Designing a minibinder against a DUF1566 domain-containing protein

The target is a DUF1566 domain-containing protein from Neptunicella marina.

Target sequence: MKILKIILGTLVLVSAWATADCQNNIPASINEDQYTQITGGMLRDNTNRLLWMRCAIGQTWNQTSGRCTGDAKPMNWQQALQLAHGYVFNQQTGWRLPNMKELNTIVERQCVRPAINEGLFPDTPADDFWTSTPSMTDPTKSWVVAFFNGSNATKTQTLFPYVRLVKTAD

Starting binder sequence: SPEEVIEKLKELLEQAKNGELSFKEFRKEMEKMKPFVEKEPFPKEVREALLDLITFADEVEDKEFVYDQLEKQFDVAKYIYEESQ

Predicted structure:
């Protein structure tokens, strides 16, 4: 399958010039069959019993195109935790910042720039995303997953990574 | 060389996974590799990723999670390094 995608119905050639770089000699780590797409920009992980927002905070889900439009909103760690508290999306509550293990479940190890399955999580910034997991050795830092390459790193809590919310699925 | 450093890191991981190194010993051996990662002429992106993986291995107590993540990420680091050459 070519990287270039043609969107039927709106008939705009969507160039793949921002798509992930995926290497066949690295085994894919995401099993797409584990996921169910839910109308309104949500994705159920049936194995881990999680419900993901498909777009990063700041972007808007477009159901017709299957894309995340607009710019993701960077924020510091306290802002991310405060945003998640009481967040309502698609008439659902219980959204939260994922912990480090949860966020790692959506990393696609076969790909870089971004290290994610873009069919499931389109238009993901190839950059750091906050987890709710603080550093155990430095109280000024918290863990991120760097979707540039899928690595785990600590970042000073006053820096401005991106945010993707999750909740426990019913 | 950068290639030798990456291959040594992968070797340490294999020794840990097959039981030749305990998790505690593995974490110590990973820390010893830090100066080599800093000294070798890695592209900045690759050097930072490898140093982050060493920190990750030292701070995270779930050994199976650590081994799984490192196995995948050493291959990614090698790919990025080779791409930059």
């Amino acid at each position: 399958m070519k990287i270039l995608k043609i969107i039927l119905g709106t008939l705009v050639l969507v160039s793949a010039w921002a798509t992930a770089d995926c290497q066949n000699n690295i085994p894919a780590s995401i099993n797409e069959d584990q996921y169910t797409q839910i109308t309104g920009g949500m994705l159920r992980d049936n194995t881990n019993r999680l419900l993901w927002m498909r777009c990063a905070i700041g972007q808007t889900w477009n159901q017709t195109s299957g894309r995340c439009t607009g710019d993701a909103k960077p924020m510091n760690w306290q802002q991310a935790l405060q945003l998640a508290h009481g967040y309502v999306f698609n008439q659902q509550t219980g959204w939260r910042l994922p912990n480090m293990k949860e966020l790692n479940t959506i990393v696609e190890r076969q790909c870089v720039r971004p290290a994610i399955n873009e069919g499931l999580f389109p238009d993901t910034p190839a950059d750091d995303f906050w987890t709710s997991t603080p550093s155990m050795t430095d109280p000024t830092k918290s863990w991120v997953v760097a979707f540039f390459n899928g690595s785990n790193a600590t970042k000073t809590q006053t820096l401005f990574p991106y945010v993707r919310l999750v909740k426990t699925a019913d | 060389s950068p290639e030798e450093v990456i291959e040594k890191l992968k070797e340490l991981l294999e020794q840990a996974k097959n039981g030749e190194l305990s998790f505690k010993e593995f974490r110590k051996e990973m820390e010893k590799m830090k100066p080599f990662v800093e000294k070798e002429p890695f592209p900045k992106e690759v050097r930072e990723a490898l140093l982050d993986l060493i920190t990750f291995a030292d701070e995270v107590e779930d050994k199976e999670f650590v081994y799984d993540q490192l196995e995948k990420q050493f291959d990614v680091a090698k790919y990025i390094y080779e791409e930059s050459q």

Every structure and binding change described here is a computational prediction, not an observation.

Candidate 1. Relative to the starting binder, Lys72→Tyr is predicted to strengthen the association greatly. In binder helix 4, the lysine rests only against target Arg109. Tyrosine keeps that contact, adds the target's Val107 and Gly150, and hydrogen-bonds to the backbone of its Asn149. A flat, rigid ring probably suits this spot better than a flexible positive chain beside an arginine. This design becomes the parent, the best so far, on which the next swaps are made.

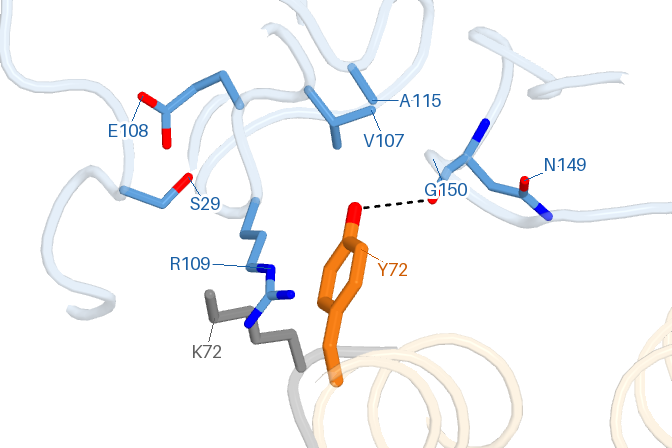
Lys72→Tyr near target Val107, Arg109, Asn149 and Gly150, with the old side chain gray, the new one orange and target residues blue. Each close-up shows one of several predicted models, with close polar atoms joined by dashes; the text counts only contacts that most of the models share.

Candidate 2. I read Glu83→Pro as a loss for predicted binding. Near the end of binder helix 4, the glutamate forms a salt bridge with target Arg113, whereas proline makes no lasting contact. Losing the charge pair is the likely cost, and proline may also disturb the helix. The parent stays.

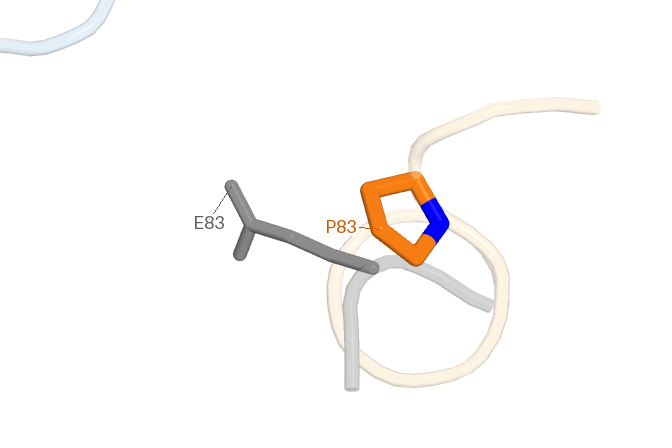
Glu83→Pro, with the old binder laid onto the new pose and no target residue near enough to draw.

Candidate 3. The computed verdict on Thr55→Glu is beneficial. In binder helix 3, threonine leans against target Trp143, while glutamate hydrogen-bonds to target Thr154 instead. The longer side chain appears to bring a good acceptor within reach of a polar partner. The swap is carried forward.

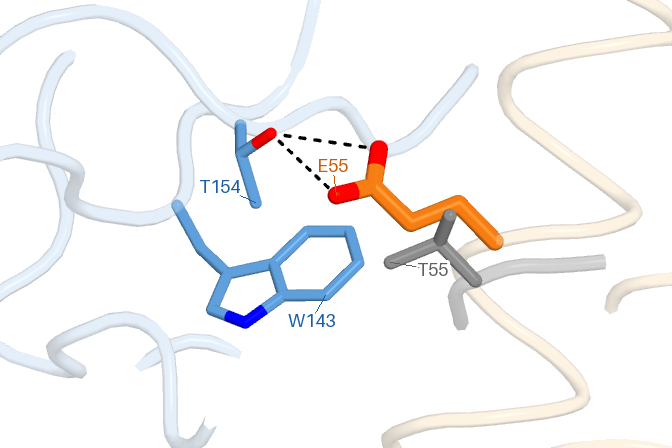
Thr55→Glu with target Trp143 and Thr154.

Candidate 4. Compared with the parent, Ala49→Asp leaves the predicted association about the same. The alanine, in binder helix 3, only grazes target Asn149. Aspartate hydrogen-bonds to target Ser151, and the binder's Gln69 and Gln73 gain hydrogen bonds too. Such bonds may merely repay the cost of taking polar groups out of water. The swap is not kept.

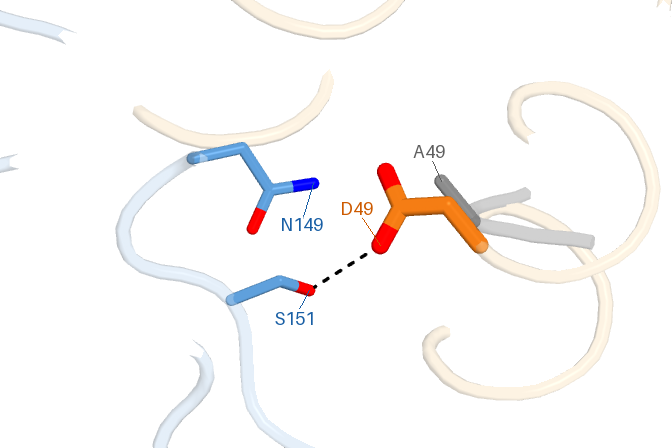
Ala49→Asp with target Asn149 and Ser151.

Candidate 5. As I see the model, Phe65→Tyr is a loss for binding. From binder helix 4, phenylalanine lies against the target's Met100, Lys101 and Asn104. Tyrosine still touches Lys101 and hydrogen-bonds to Asn104, but no longer meets Met100. Accommodating the hydroxyl seems to sacrifice a more valuable nonpolar contact. The parent is unchanged.

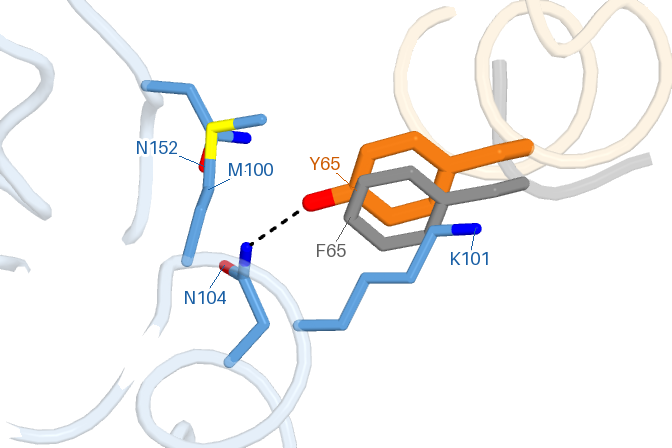
Phe65→Tyr with target Met100, Lys101, Asn104 and Asn152.

Candidate 6. Lys17→Met, Ala49→Asp, Asp52→Ser and Ile80→Phe are modelled together, and the verdict is beneficial. In binder helix 4, Ile80 only brushes target Asn149, but phenylalanine spreads across the target's Val112, Arg113, Phe148 and Asn149. Binder Asp49 again bonds to target Ser151, binder Ser52 keeps the contact with target Ala153, and binder position 17, in helix 1, has no stable contact either way. The new ring is a plausible contributor, but the gain belongs to the group. All four swaps enter the parent.

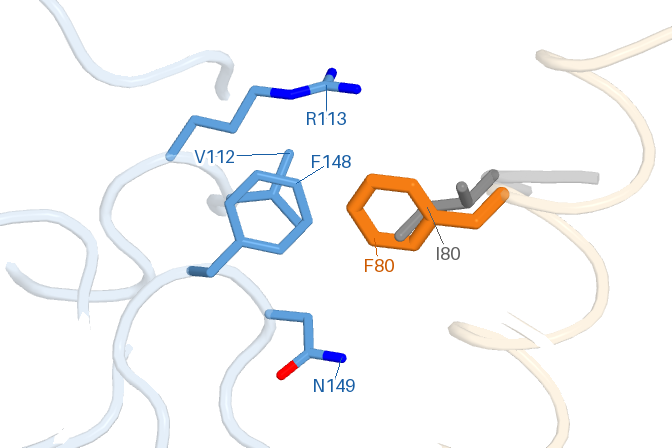
Ile80→Phe with target Val112, Arg113, Phe148 and Asn149.

Candidate 7. Relative to the parent, Ser52→Leu, Glu59→Val, Val60→Phe and Tyr72→Phe are predicted to weaken the association greatly. Binder Glu59, in helix 3, hydrogen-bonds to the target's Ser135, Thr137 and Trp143 and to its Met136 backbone, while valine only touches Met136. Binder Phe72 loses the bond to target Asn149 and the contact with target Val107. The binder's Leu52 and loop residue Phe60 both reach target Trp143, and the latter also meets target Met100 and Thr133. Added nonpolar bulk apparently cannot offset the lost polar bonds, though no single swap can be blamed. None is kept.

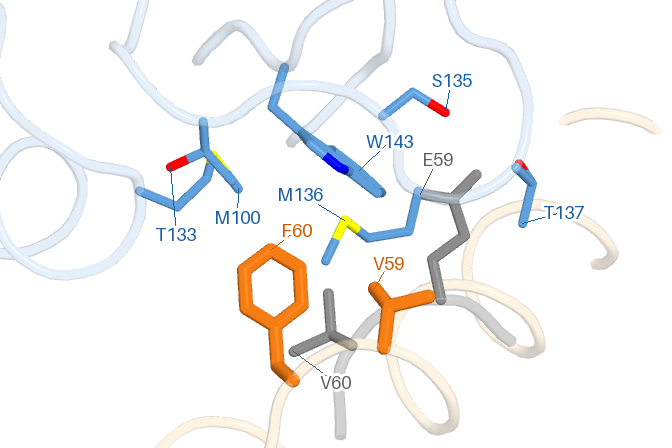
Glu59→Val and Val60→Phe with target Met100, Thr133, Ser135, Met136, Thr137 and Trp143.

Candidate 8. I take Tyr72→Gln to be a large loss for predicted binding. Glutamine retains only target Arg109, giving up the target's Val107 and Gly150 and the bond to its Asn149 backbone. Binder Gln73 loses its own bond to that backbone. Like the original lysine, glutamine is flexible and has no ring to lay against the arginine, which may be the problem. Tyrosine stays.

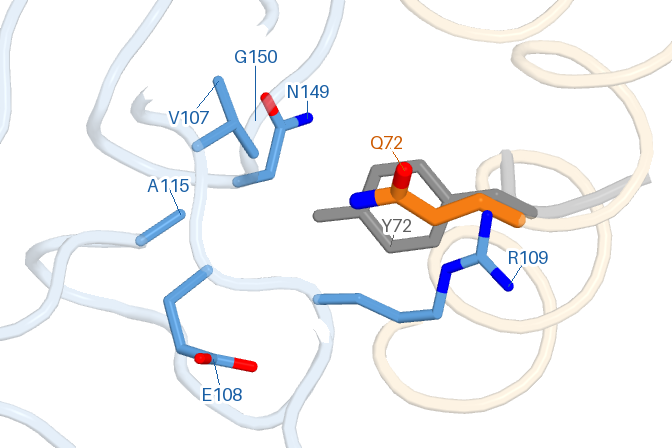
Tyr72→Gln with target Val107, Arg109, Asn149 and Gly150.

Candidate 9. For Leu53→Lys, the computed verdict is inconsequential. The leucine, in binder helix 3, makes only glancing contact with target Ser151, and lysine forms a hydrogen bond to it. As in candidate 4, another bond to this serine brings no clear benefit, perhaps because water serves it equally well. The parent keeps leucine.

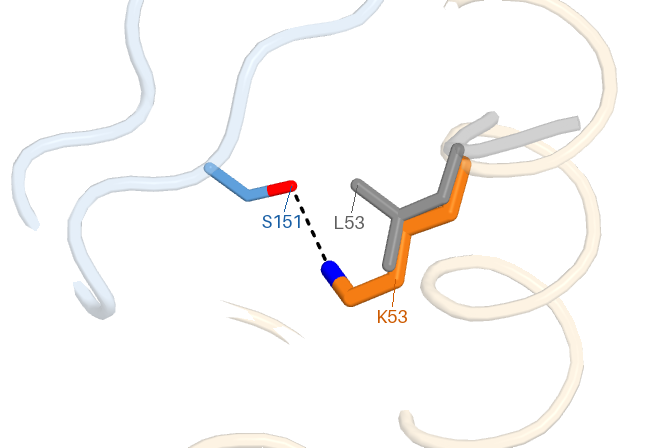
Leu53→Lys with target Ser151.

Candidate 10. Together, Ser52→Asp, Phe56→Met, Asp68→Ser and Tyr79→Trp weaken the modelled association. In binder helix 4, Ser68 reduces a salt bridge with target Arg109 to a hydrogen bond. Binder Trp79 keeps target Gln23 and adds target Val112, but loses tyrosine's hydrogen bonds to the target's Asp21 and Gln23. Binder Met56 meets the same target residues as the phenylalanine, Met100, Trp143 and Asn152, and binder Asp52 still touches target Ala153. The diminished polar contacts could explain the result, but their effects cannot be separated. The set is dropped.

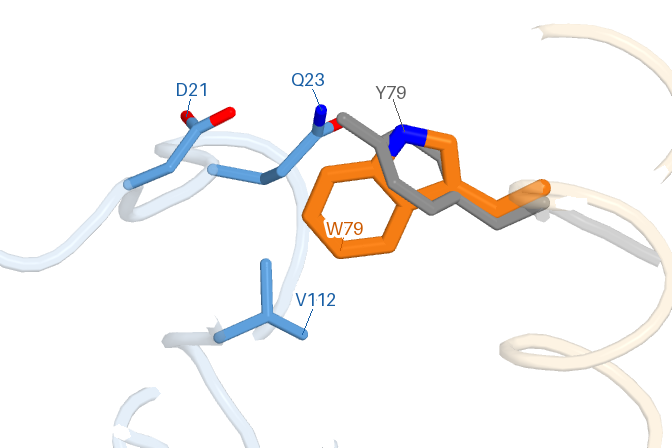
Tyr79→Trp with target Asp21, Gln23 and Val112.

Candidate 11. My reading of Glu83→Gly is a loss for predicted binding. Glycine removes an awkward like-charge approach to target Asp21, but also the salt bridge to target Arg113. Since proline fares similarly, the bridge probably outweighs the repulsion, although both replacements are also poor helix formers. Glutamate remains.

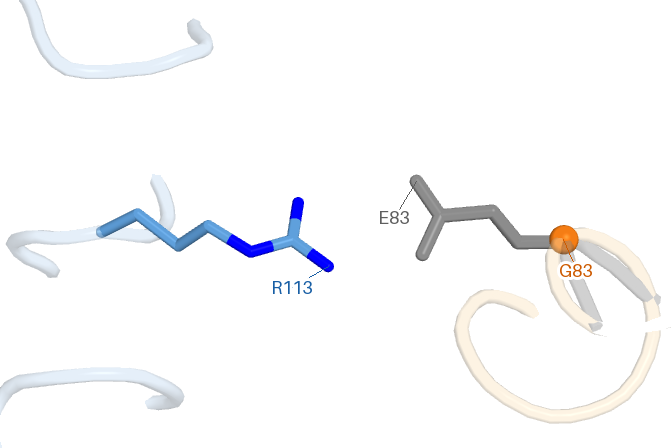
Glu83→Gly with target Arg113.

Candidate 12. Modelling Glu59→Lys gives a verdict of detrimental. All of the glutamate's hydrogen bonds to the target's Ser135, Met136, Thr137 and Trp143 disappear, leaving lysine simply resting on Thr137. A carboxylate can accept bonds from several hydroxyl and NH groups at once, which neither lysine nor the earlier valine can do. That likely explains the decline, and the parent stands.

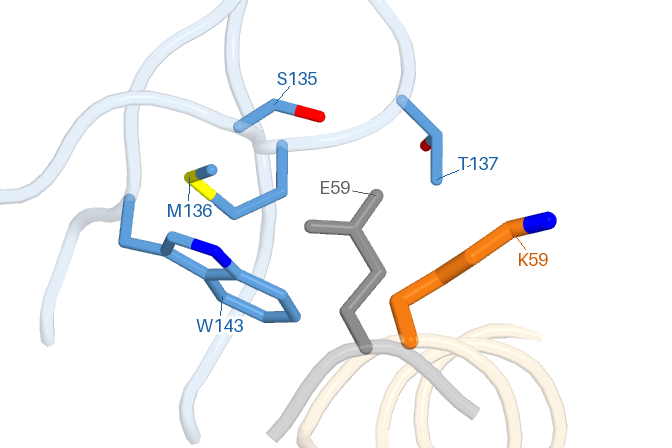
Glu59→Lys with target Ser135, Met136, Thr137 and Trp143.

Candidate 13. Relative to the parent, Tyr72→His hardly alters the predicted association. Histidine loses the target's Val107, Gly150 and Asn149, just as glutamine does, but it lies against target Arg109 and hydrogen-bonds to that residue's backbone. Binder Asp68 also gains a backbone bond with the arginine. This suggests that a ring with a polar anchor matters more than tyrosine's exact partners. With no gain, tyrosine is retained.

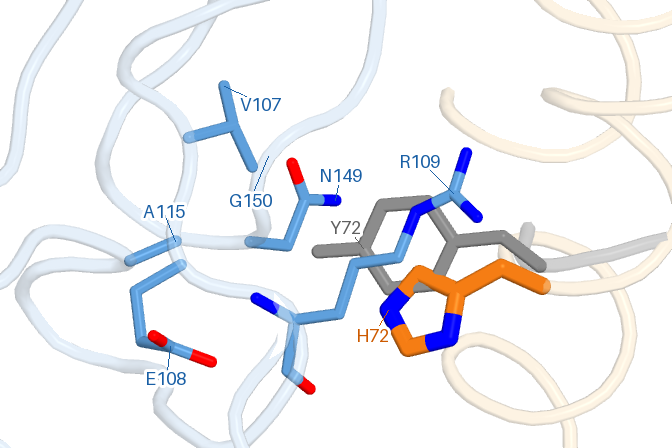
Tyr72→His with target Val107, Arg109, Asn149 and Gly150.

Candidate 14. I see Ser52→Phe, Asp68→Glu, Gln73→Arg and Tyr79→Leu as, jointly, a large loss for computed binding. In binder helix 4, Arg73 lies along target residues 149 to 151 and keeps the bond to the Asn149 backbone, but lacks glutamine's bonds to Gly150 and Ser151. Binder Leu79 touches the target's Gln23 and Ile26 but cannot hydrogen-bond to its Asp21 or Gln23. Binder Glu68 preserves the bridge to target Arg109, and binder Phe52 gains nothing beyond target Ala153. The missing hydrogen bonds are plausible causes, though none is tested alone. The parent is unchanged.

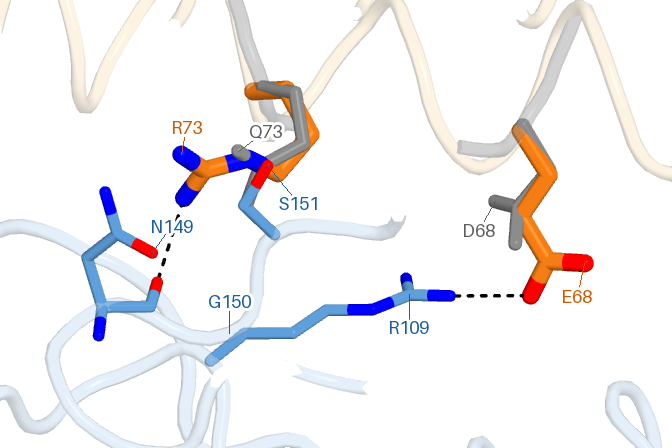
Gln73→Arg and Asp68→Glu with target Arg109, Asn149, Gly150 and Ser151.

Candidate 15. The modelled verdict on Asp49→Ile is inconsequential. Isoleucine exchanges the hydrogen bond to target Ser151 for contact with target Asn149. With alanine, aspartate and isoleucine comparing evenly in single swaps, this binder position seems to contribute little. Aspartate stays.

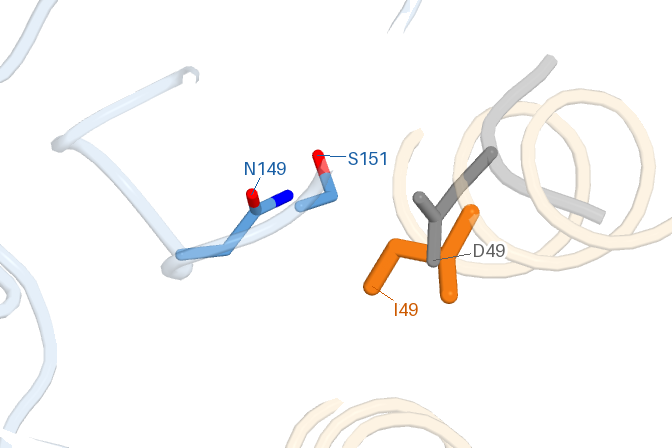
Asp49→Ile with target Asn149 and Ser151.

Candidate 16. Against the parent, Phe65→Trp makes little difference to the predicted association. Tryptophan covers the same target residues, Met100, Lys101 and Asn104. Unlike tyrosine, it preserves the methionine contact, which supports the idea that this contact matters. The extra bulk earns nothing, so phenylalanine is kept.

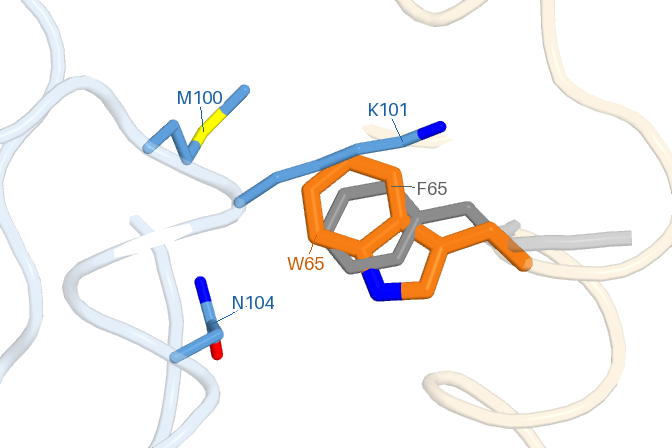
Phe65→Trp with target Met100, Lys101 and Asn104.

Candidate 17. To my eye, Phe80→Glu is a loss for predicted binding. Glutamate trades the ring's broad contact with the target's Val112, Arg113, Phe148 and Asn149 for a hydrogen bond to Asn149. Binder Tyr79 also loses its bond to target Asp21, and binder Glu83 its bridge to target Arg113. The ring probably both covers a partly nonpolar patch and steadies its neighbours. Phenylalanine stays.

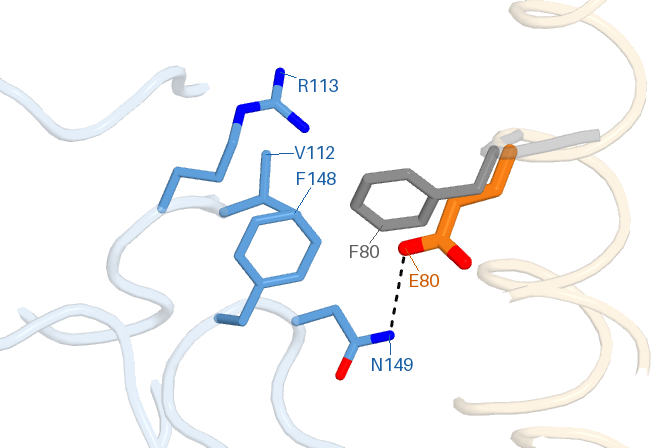
Phe80→Glu with target Val112, Arg113, Phe148 and Asn149.

The best design overall is candidate 6, which carries Lys17→Met, Ala49→Asp, Asp52→Ser, Thr55→Glu, Lys72→Tyr and Ile80→Phe. It is predicted to bind far better than the starting design, and its interface is modelled with confidence.

Final binder sequence: SPEEVIEKLKELLEQAMNGELSFKEFRKEMEKMKPFVEKEPFPKEVREDLLSLIEFADEVEDKEFVYDQLEYQFDVAKYFYEESQ

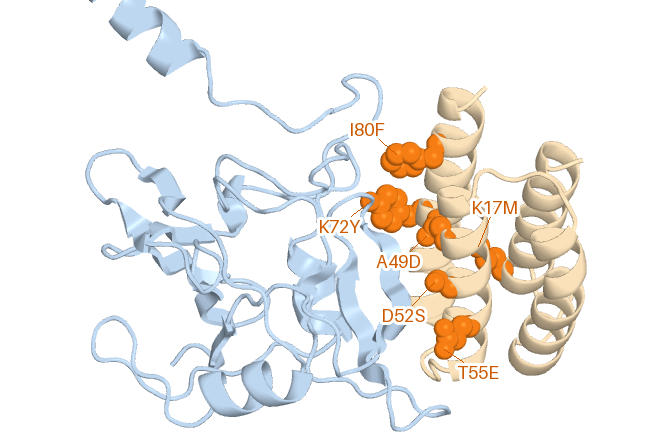
The whole final complex, with the target pale blue, the binder pale orange and side chains that differ from the start as orange spheres.

The predictions favor a binder that presents rings and acidic side chains from helices 3 and 4. Binder position 72 wants a ring with a polar anchor, tyrosine or histidine, against target Arg109. Position 65 wants phenylalanine or tryptophan reaching target Met100, and position 80 favors phenylalanine over the target's Val112 and Phe148. Glutamate suits binder position 55 beside target Thr154, position 59 at the target's 135–137 loop and Trp143, and position 83 opposite target Arg113.

The binder's Phe56, Asp68, Gln73 and Tyr79 also look worth keeping, though they are only swapped in groups, while its positions 49 and 53 appear tolerant. The predictions argue against lysine or glutamine at binder position 72, tyrosine at 65, lysine at 59, glutamate at 80, and proline or glycine at 83. They give no reward for simply adding a hydrogen bond to target Ser151.